Mutating a minibinder against a CdiA-CT RNase A domain

The target is a bacterial CdiA-CT RNase A domain-containing protein.

Target sequence: MLTRSATYPDRETAQWATQAVVSQNEQLVHRWLTRADRERLTIEAHWPSRAEPVGQVLPQATMLAGHPPVDVRAARVVLKRAPDSALGFTVHATFPILP

Starting binder sequence: MVELEFVDPTERSLSRRDERLLRRYLRRWAKPIGGIEFTIKRRGGKITITATNKKSGGTSYKVTVALVPVDAEDEDDDDDIAFGFFLEPA

Backbone model:
Amino acid sequence: MLTRSATYPDRETAQWATQAVVSQNEQLVHRWLTRADRERLTIEAHWPSRAEPVGQVLPQATMLAGHPPVDVRAARVVLKRAPDSALGFTVHATFPILP
Amino acid sequence: MVELEFVDPTERSLSRRDERLLRRYLRRWAKPIGGIEFTIKRRGGKITITATNKKSGGTSYKVTVALVPVDAEDEDDDDDIAFGFFLEPA
């Protein structure tokens, strides 16, 4: 069921946030890459003091109430194993989140 | 360095209910942008979303869409799903 939608304002912000999430979780990502473990890894990061929001989220209840999307300062990234890639993974999904 | 490569995540099918919700989400996002019209096309259980400018000569947009489990683990495919997107001039 589609419980929310989210968007970055542009590709540059999407790139920055995605890189930041991966960088801030590098030890977890490294452990995940070196273990026989789940196919996908979900990681997140929060920037509560960032001057600009990284994106917006529209939860279902907010949408149905006719209220505007909410500015957010956090993002979630889903990585997928890619043994043939230089990093050992690709970005399966990336989106802003509510804390 | 992570290079962001957007892959079409159309591997998920949407129910007719979820398609109706998606249309509502898109209308809500299109309102602040102004002049943007989203078109949703269903083919064989897969969906395609395009965005166009309603003005004469309409600018096409590349729409990147992700339908992903909200949970950290992949076992909950029947759980809550987030819809994510952003627009780029084509």
């Amino acid at each position: 069921m589609l419980t929310r939608s989210a968007t970055y304002p542009d590709r540059e912000t999407a790139q920055w946030a995605t890189q930041a999430v991966v960088s801030q979780n590098e030890q977890l990502v490294h452990r995940w890459l070196t273990r026989a473990d789940r196919e996908r890894l979900t990681i997140e990061a929060h920037w509560p003091s960032r001057a600009e929001p990284v994106g917006q989220v529209l939860p279902q209840a907010t949408m149905l109430a006719g209220h505007p999307p909410v500015d957010v300062r956090a993002a979630r990234v889903v990585l997928k194993r890619a043994p043939d890639s230089a990093l050992g993974f690709t970005v399966h999904a990336t989106f802003p989140i509510l804390p | 360095m992570v290079e962001l490569e957007f892959v079409d995540p159309t591997e998920r099918s949407l129910s007719r209910r979820d398609e109706r919700l998606l249309r509502r989400y898109l209308r809500r996002w299109a309102k602040p942008i102004g002049g943007i019209e989203f078109t949703i096309k269903r083919r064989g259980g897969k969906i395609t979303i395009t965005a166009t400018n309603k003005k004469s000569g309409g600018t096409s947009y590349k729409v990147t869409v992700a339908l992903v489990p909200v949970d950290a683990e992949d076992e909950d495919d029947d759980d809550d799903i987030a819809f994510g997107f952003f627009l780029e001039p084509a």

All structures and effects described here are computed predictions, and none has been checked by experiment.

The first design makes E3→Q and L21→H in the starting binder, which serves as the parent. Loop residue E3 grazes target Q15, while L21, in the first helix, rests against target M1 and L2. The pair is predicted to impair binding. Q3 makes no lasting contact and H21 keeps the same neighbors, so polar histidine may simply suit these nonpolar side chains less well.

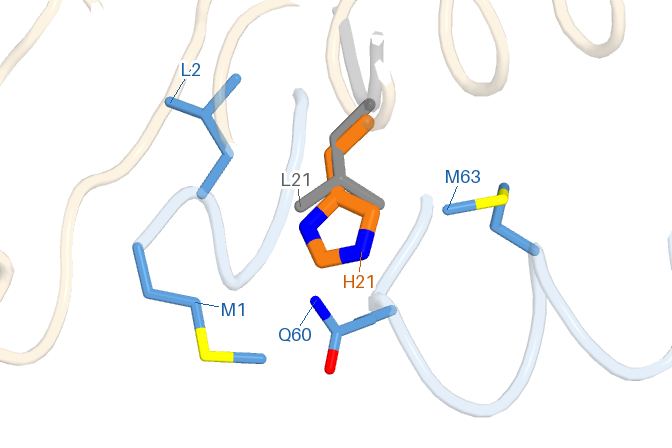
L21→H, with the old side chain in gray, the new one in orange, and target M1, L2, Q60 and M63 in blue. Here and below, any dashes link polar atoms that lie close in one sampled model; only those that persist from model to model count as bonds in the text.

The next design combines E3→Q, R28→F and D79→A. Helix residue R28 lies against target L58, M63 and G66 and hydrogen bonds to the backbone of G66 and H67; E3 and D79 only brush the target. Predicted binding is essentially unchanged. F28 meets target L58 and P69, perhaps making up for the lost hydrogen bonds with nonpolar contact.

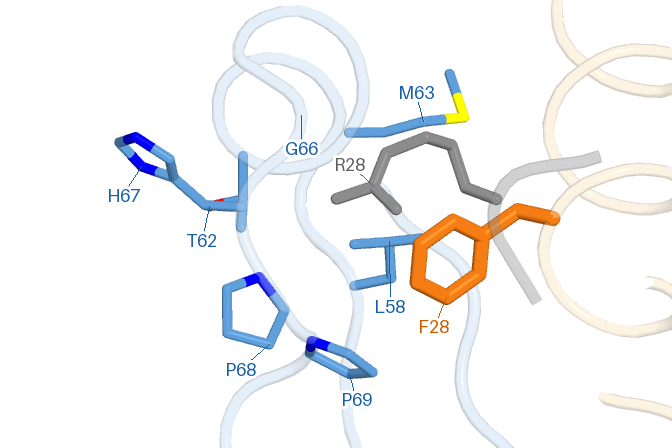
R28→F beside target L58, M63, G66, H67 and P69.

R17→E and Y25→F both alter the helix. R17 touches target M1, while Y25 sits among target S5, L58, Q60 and M63 and hydrogen bonds to the backbone of L2, T3 and R4. Binding is expected to stay about the same. E17 loses contact, but F25 fills the same site and adds target P59, suggesting that the tyrosine hydroxyl is dispensable.

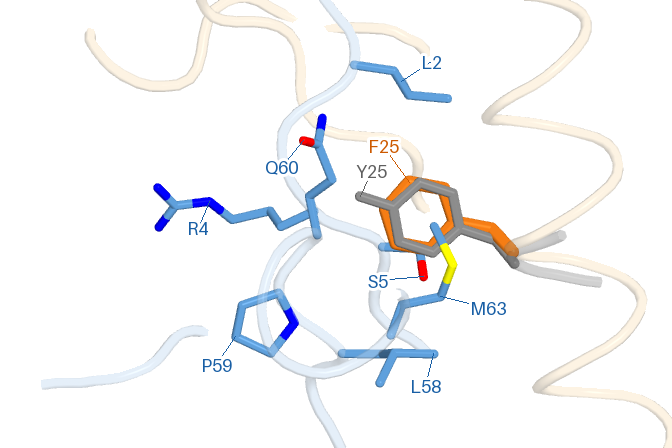
Y25→F among target L2, R4, S5, L58 and M63.

R28→I and E88→T replace the arginine that bonds to the target's G66 and H67 and a fourth-strand glutamate that forms a salt bridge with target R11. The predicted effect on binding is neutral. I28 still touches target L58 and G66, and T88 has no steady partner. New contacts elsewhere, including a backbone bond from binder D79 to target M1, may offset the losses.

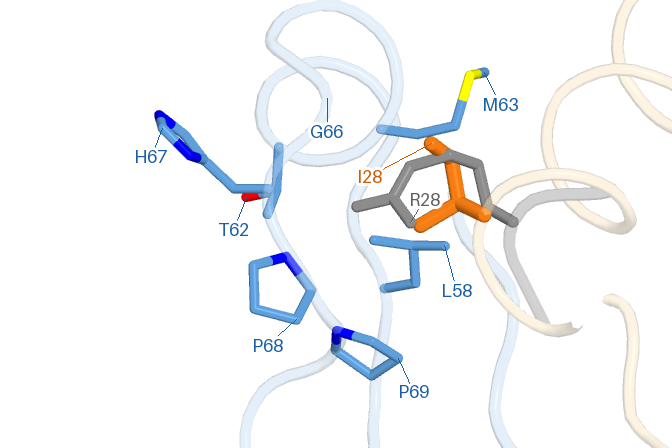
R28→I near target L58, M63, G66 and H67.

Another design joins Y25→F and R28→L, both facing target L58 and M63, with A82→E in the fourth strand, where alanine touches target R4 and F95. Again, modelled binding hardly moves. E82 forms salt bridges with target R4 and R76, while F25 and L28 keep their packing but lose their hydrogen bonds. Gains and losses may cancel, or each may matter little.

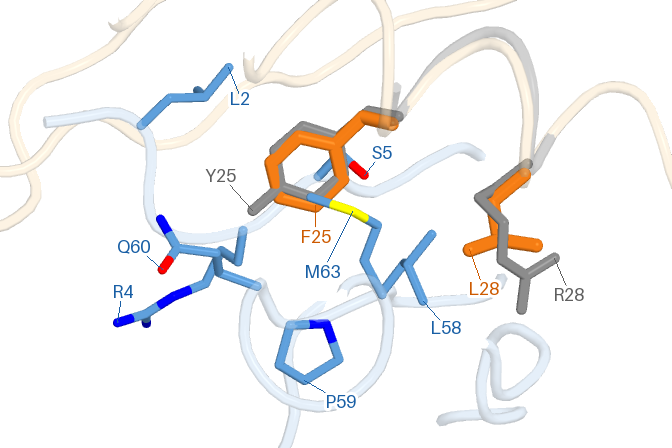
Y25→F and R28→L with target L2, S5, L58, Q60 and M63.

R17→L, Y25→F and R28→Y change the helix where it meets target M1 and the surface around L58 and M63. This combination is predicted to impair binding. L17 makes no steady contact, F25 shifts toward target A6 and P69, and Y28 moves to P68 and P69. Binder W29 also loses target L58. Since F25 is tolerated in earlier designs, the combination probably unseats the helix.

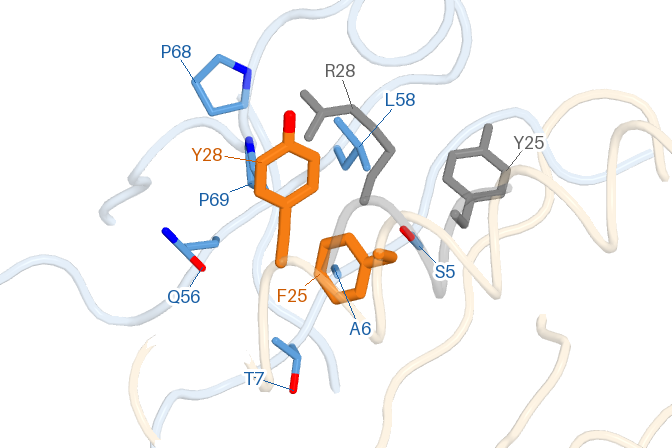
Y25→F and R28→Y with target S5, A6, L58, P68 and P69.

Still on the starting binder come Y25→H, R27→K and D80→N. Y25 bonds to the target's N-terminal backbone, helix residue R27 has no steady partner, and loop residue D80 touches target T3. The design is predicted to improve binding and becomes the parent. H25 retains the tyrosine's packing and hydrogen bonds to target S5, while N80 bonds to target T3 and R4. Binder E75 also gains a salt bridge with target R40. These polar contacts plausibly help, although no single mutation can take the credit.

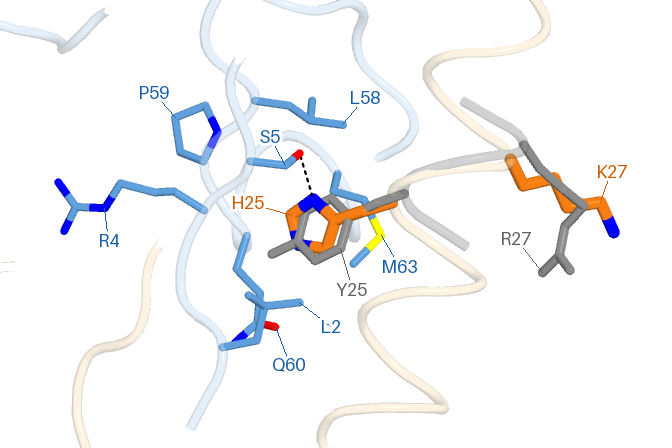
Y25→H and R27→K, shown with target R4, S5, L58 and M63.

E3→V and L4→I modify the binder's N-terminal loop. E3 skims target Q15 and V91, and L4 lies against A14, Q15 and T18 of a target helix. Predicted binding stays level, so neither mutation is kept. V3 has no lasting contact, and I4 loses A14 and a backbone bond to Q15. Its remaining packing against Q15 and T18 apparently suffices.

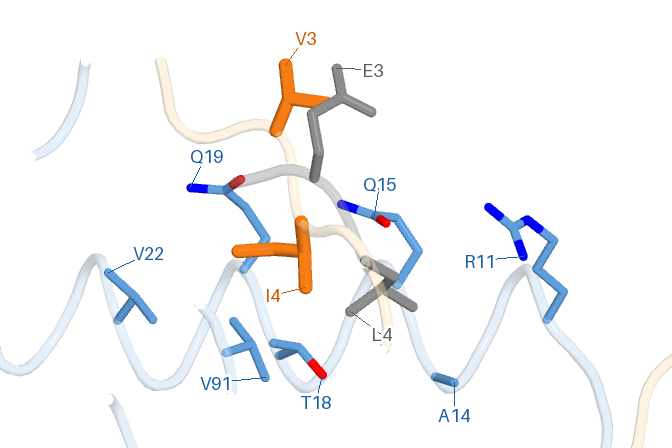
L4→I and E3→V near target A14, Q15, T18 and V91.

The following design carries V7→I, W29→F and E73→L. V7 grazes target T90 and H92. Helix residue W29 hydrogen bonds to target S5 and covers a patch including T7, V57, L58 and P69, while loop residue E73 pairs with target R38. Binding is predicted to be severely impaired. F29 keeps most of the patch but loses V57 and the S5 bond, and I7 and L73 make no steady contact. The salt bridges to target R38 and R40 both vanish, a plausible cost that cannot be separated from the other changes.

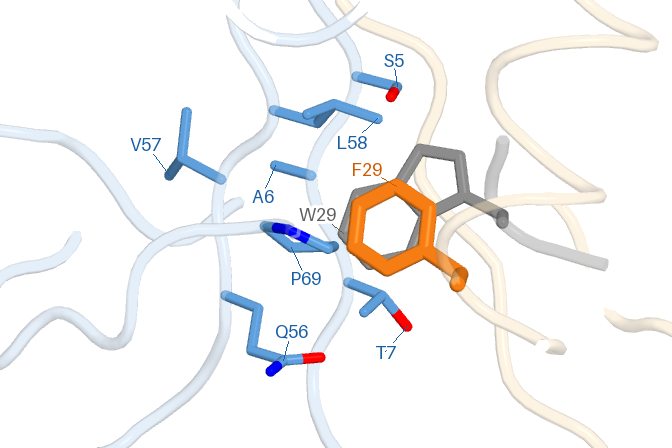
W29→F against target S5, T7, V57, L58 and P69.

F6→V, D18→N, R24→F and E88→K are spread across the interface. In the parent, F6 touches target T94, D18 bonds to the backbone of target L2, R24 meets target M63, and E88 pairs with target R11. Together they are predicted to impair binding greatly. The binder cannot be placed reliably, so its new contacts are unknown. Loss of the F6 ring and repulsion between K88 and target R11 are possible causes.

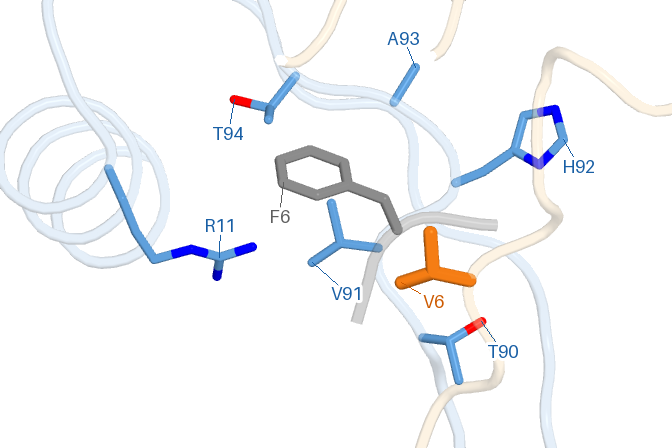
F6→V, overlaid on the parent's pose, with target R11, V91, H92 and T94.

Next are L4→F, W29→F, P32→V and A82→V. L4 contacts the target helix at Q15, W29 spans target S5 to P69, P32 touches target P69, and A82 meets target R4 and F95. This set is predicted to improve binding and is carried forward. F4 reaches target R11 and V91 as well as Q15 and T18, while both valines keep their predecessors' partners. Fuller nonpolar packing may explain the gain. F29 covers less than tryptophan did, so the hydrogen bond from this position to S5 seems unnecessary here.

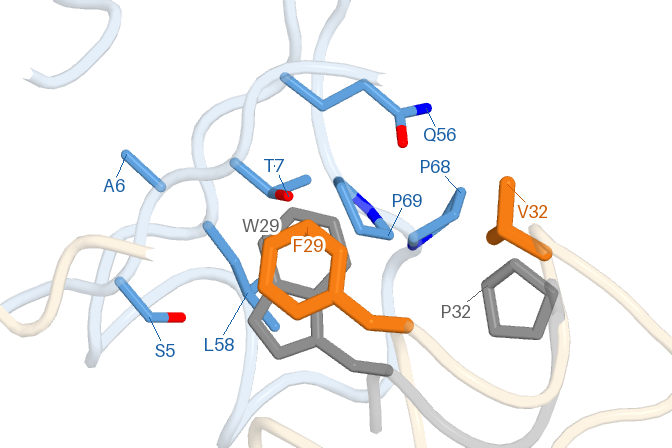
W29→F and P32→V beside target S5, T7, L58 and P69.

The new parent receives F6→A, L21→W and V32→I. F6 now lies along the target strand from V91 to T94, L21 touches target Q60, and V32 touches target P69. A large loss of binding is predicted. W21 adds contacts with target L2, M63 and L64, and I32 keeps P69, but A6 no longer holds the strand. The missing ring is a likely cause, though bulky W21 may also disturb the helix contacts.

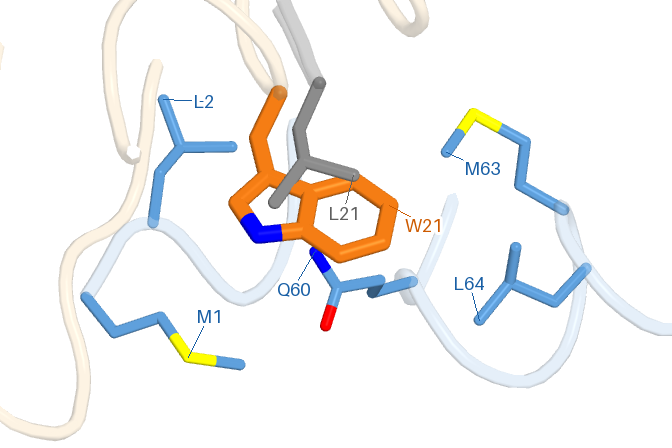
L21→W among target L2, Q60, M63 and L64.

F6→M and L21→I change the same contacts with the target strand and Q60, this time alongside F83→N. F83 touches target S5 and pairs through its backbone with R4 and A6. This design, too, is predicted to impair binding sharply. N83 preserves the pairing and adds a hydrogen bond to S5, and I21 meets target L2, but M6 finds no stable partner. Suspicion again falls on losing the ring at position 6.

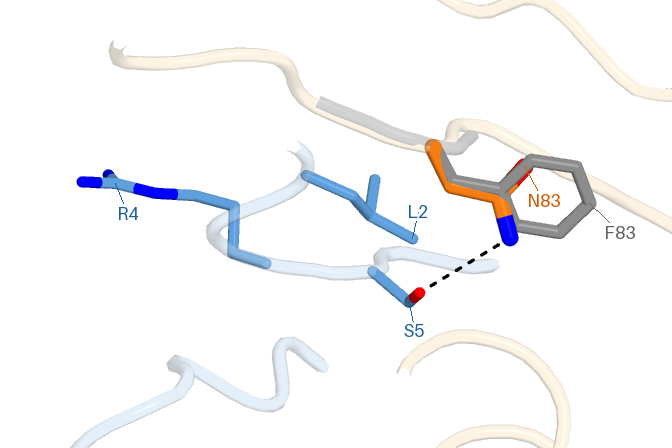
F83→N next to target L2, R4 and S5.

P9→N and F83→L replace a loop proline with no steady target contact and the strand residue beside target S5. The pair is predicted to improve binding, giving a new parent. N9 hydrogen bonds to both the backbone and side chain of target H92, while L83 preserves the strand pairing and S5 contact. The new anchor is an attractive explanation, although neither mutation is tried alone.

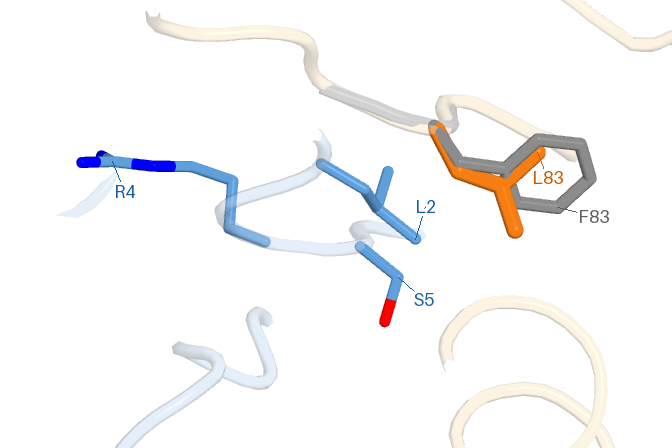
F83→L next to target L2, R4 and S5.

R28→H and F29→L return to the helix. R28 now bonds to the backbone of target M63 and H67, and F29 covers target S5, T7, L58 and P69. Predicted binding is strongly impaired. H28 keeps the H67 bond and similar packing, whereas L29 retains only L58. Given the earlier tolerance at position 28, the likelier problem is that leucine cannot cover the patch as an aromatic ring does.

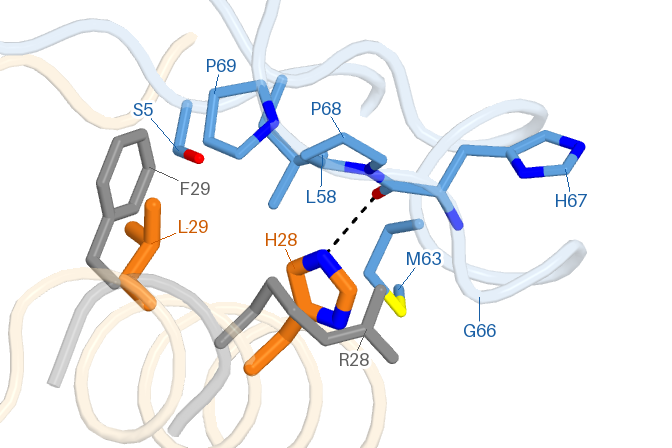
R28→H and F29→L with target S5, L58, M63, H67 and P69.

A further design combines F6→V, R28→F, D79→E and I81→Y. In this parent, F6 nestles between the target helix (R11, A14, Q15, T18) and strand (V91, T94). R28 bonds to target M63 and H67, D79 brushes target M1 and T3, and I81 pairs with their backbone. The mutations are predicted to impair binding substantially. Y81 keeps its pairing, E79 gains a backbone bond to M1, and F28 trades hydrogen bonds for packing. V6, however, only grazes T94, and binder F4 loses target V22 and L87, which points to a loosened N-terminal loop.

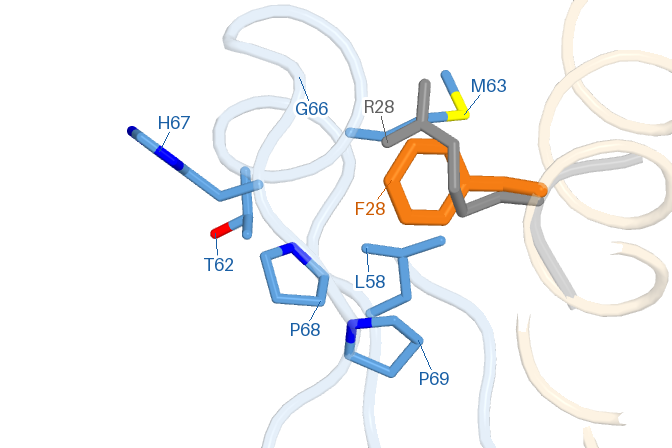
R28→F alongside target L58, G66, H67, P68 and P69.

E5→R, R17→I and V32→Y affect lightly engaged positions: E5 skims target V91, R17 skims target M1 and Q60, and V32 rests on target P69. The result is a predicted impairment of binding. R5 remains marginal and I17 loses contact, while Y32 adds target Q56 and P68 and a hydrogen bond to D71. The contacts do not readily explain the decline.

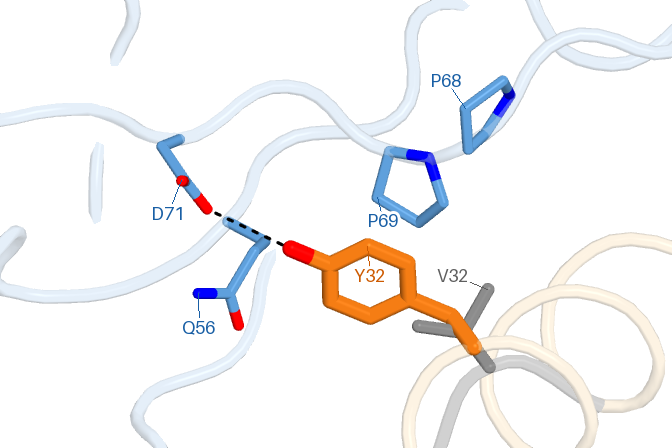
V32→Y with target Q56, P68, P69 and D71.

The best design therefore carries L4→F, P9→N, Y25→H, R27→K, W29→F, P32→V, D80→N, A82→V and F83→L. It is predicted to bind far better than the starting binder, and its interface is modelled with confidence.

Final binder sequence: MVEFEFVDNTERSLSRRDERLLRRHLKRFAKVIGGIEFTIKRRGGKITITATNKKSGGTSYKVTVALVPVDAEDEDDDDNIVLGFFLEPA

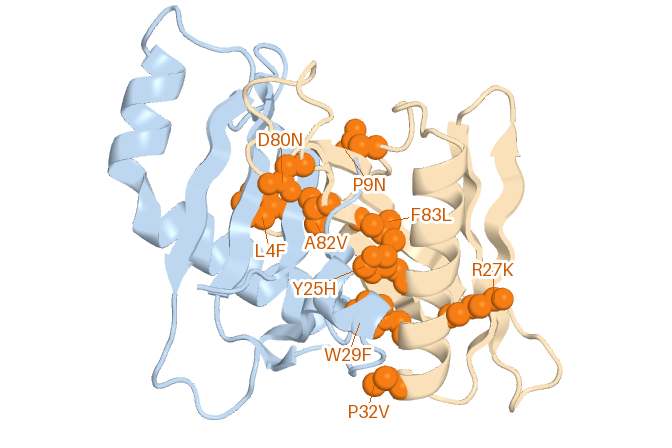
The final complex, with the target in pale blue, the binder in pale orange and the mutated side chains as orange spheres.

For this target, the predictions favor a binder strand, residues 81 to 85, that pairs with the target's N-terminal backbone. Its nonpolar V82 lies against target R4 and F95, and neighboring N80 bonds to target T3. In the binder's N-terminal loop, they favor phenylalanines at 4 and 6, between the target helix and the strand around V91, and an asparagine at 9 for target H92. On the binder helix, the preferred combination is histidine at 25 bonding to target S5, an aromatic ring at 29 over target L58 and P69, and a compact valine at 32. Glutamates at 73, 75 and 88 complement target R38, R40 and R11, although the last pairing appears dispensable.

Binder position 28 accepts several nonpolar replacements without predicted benefit. The predictions argue against removing the ring at 6 or 29, replacing L21, or giving up the charge at 73, with the caution that each of these changes is seen only alongside other mutations.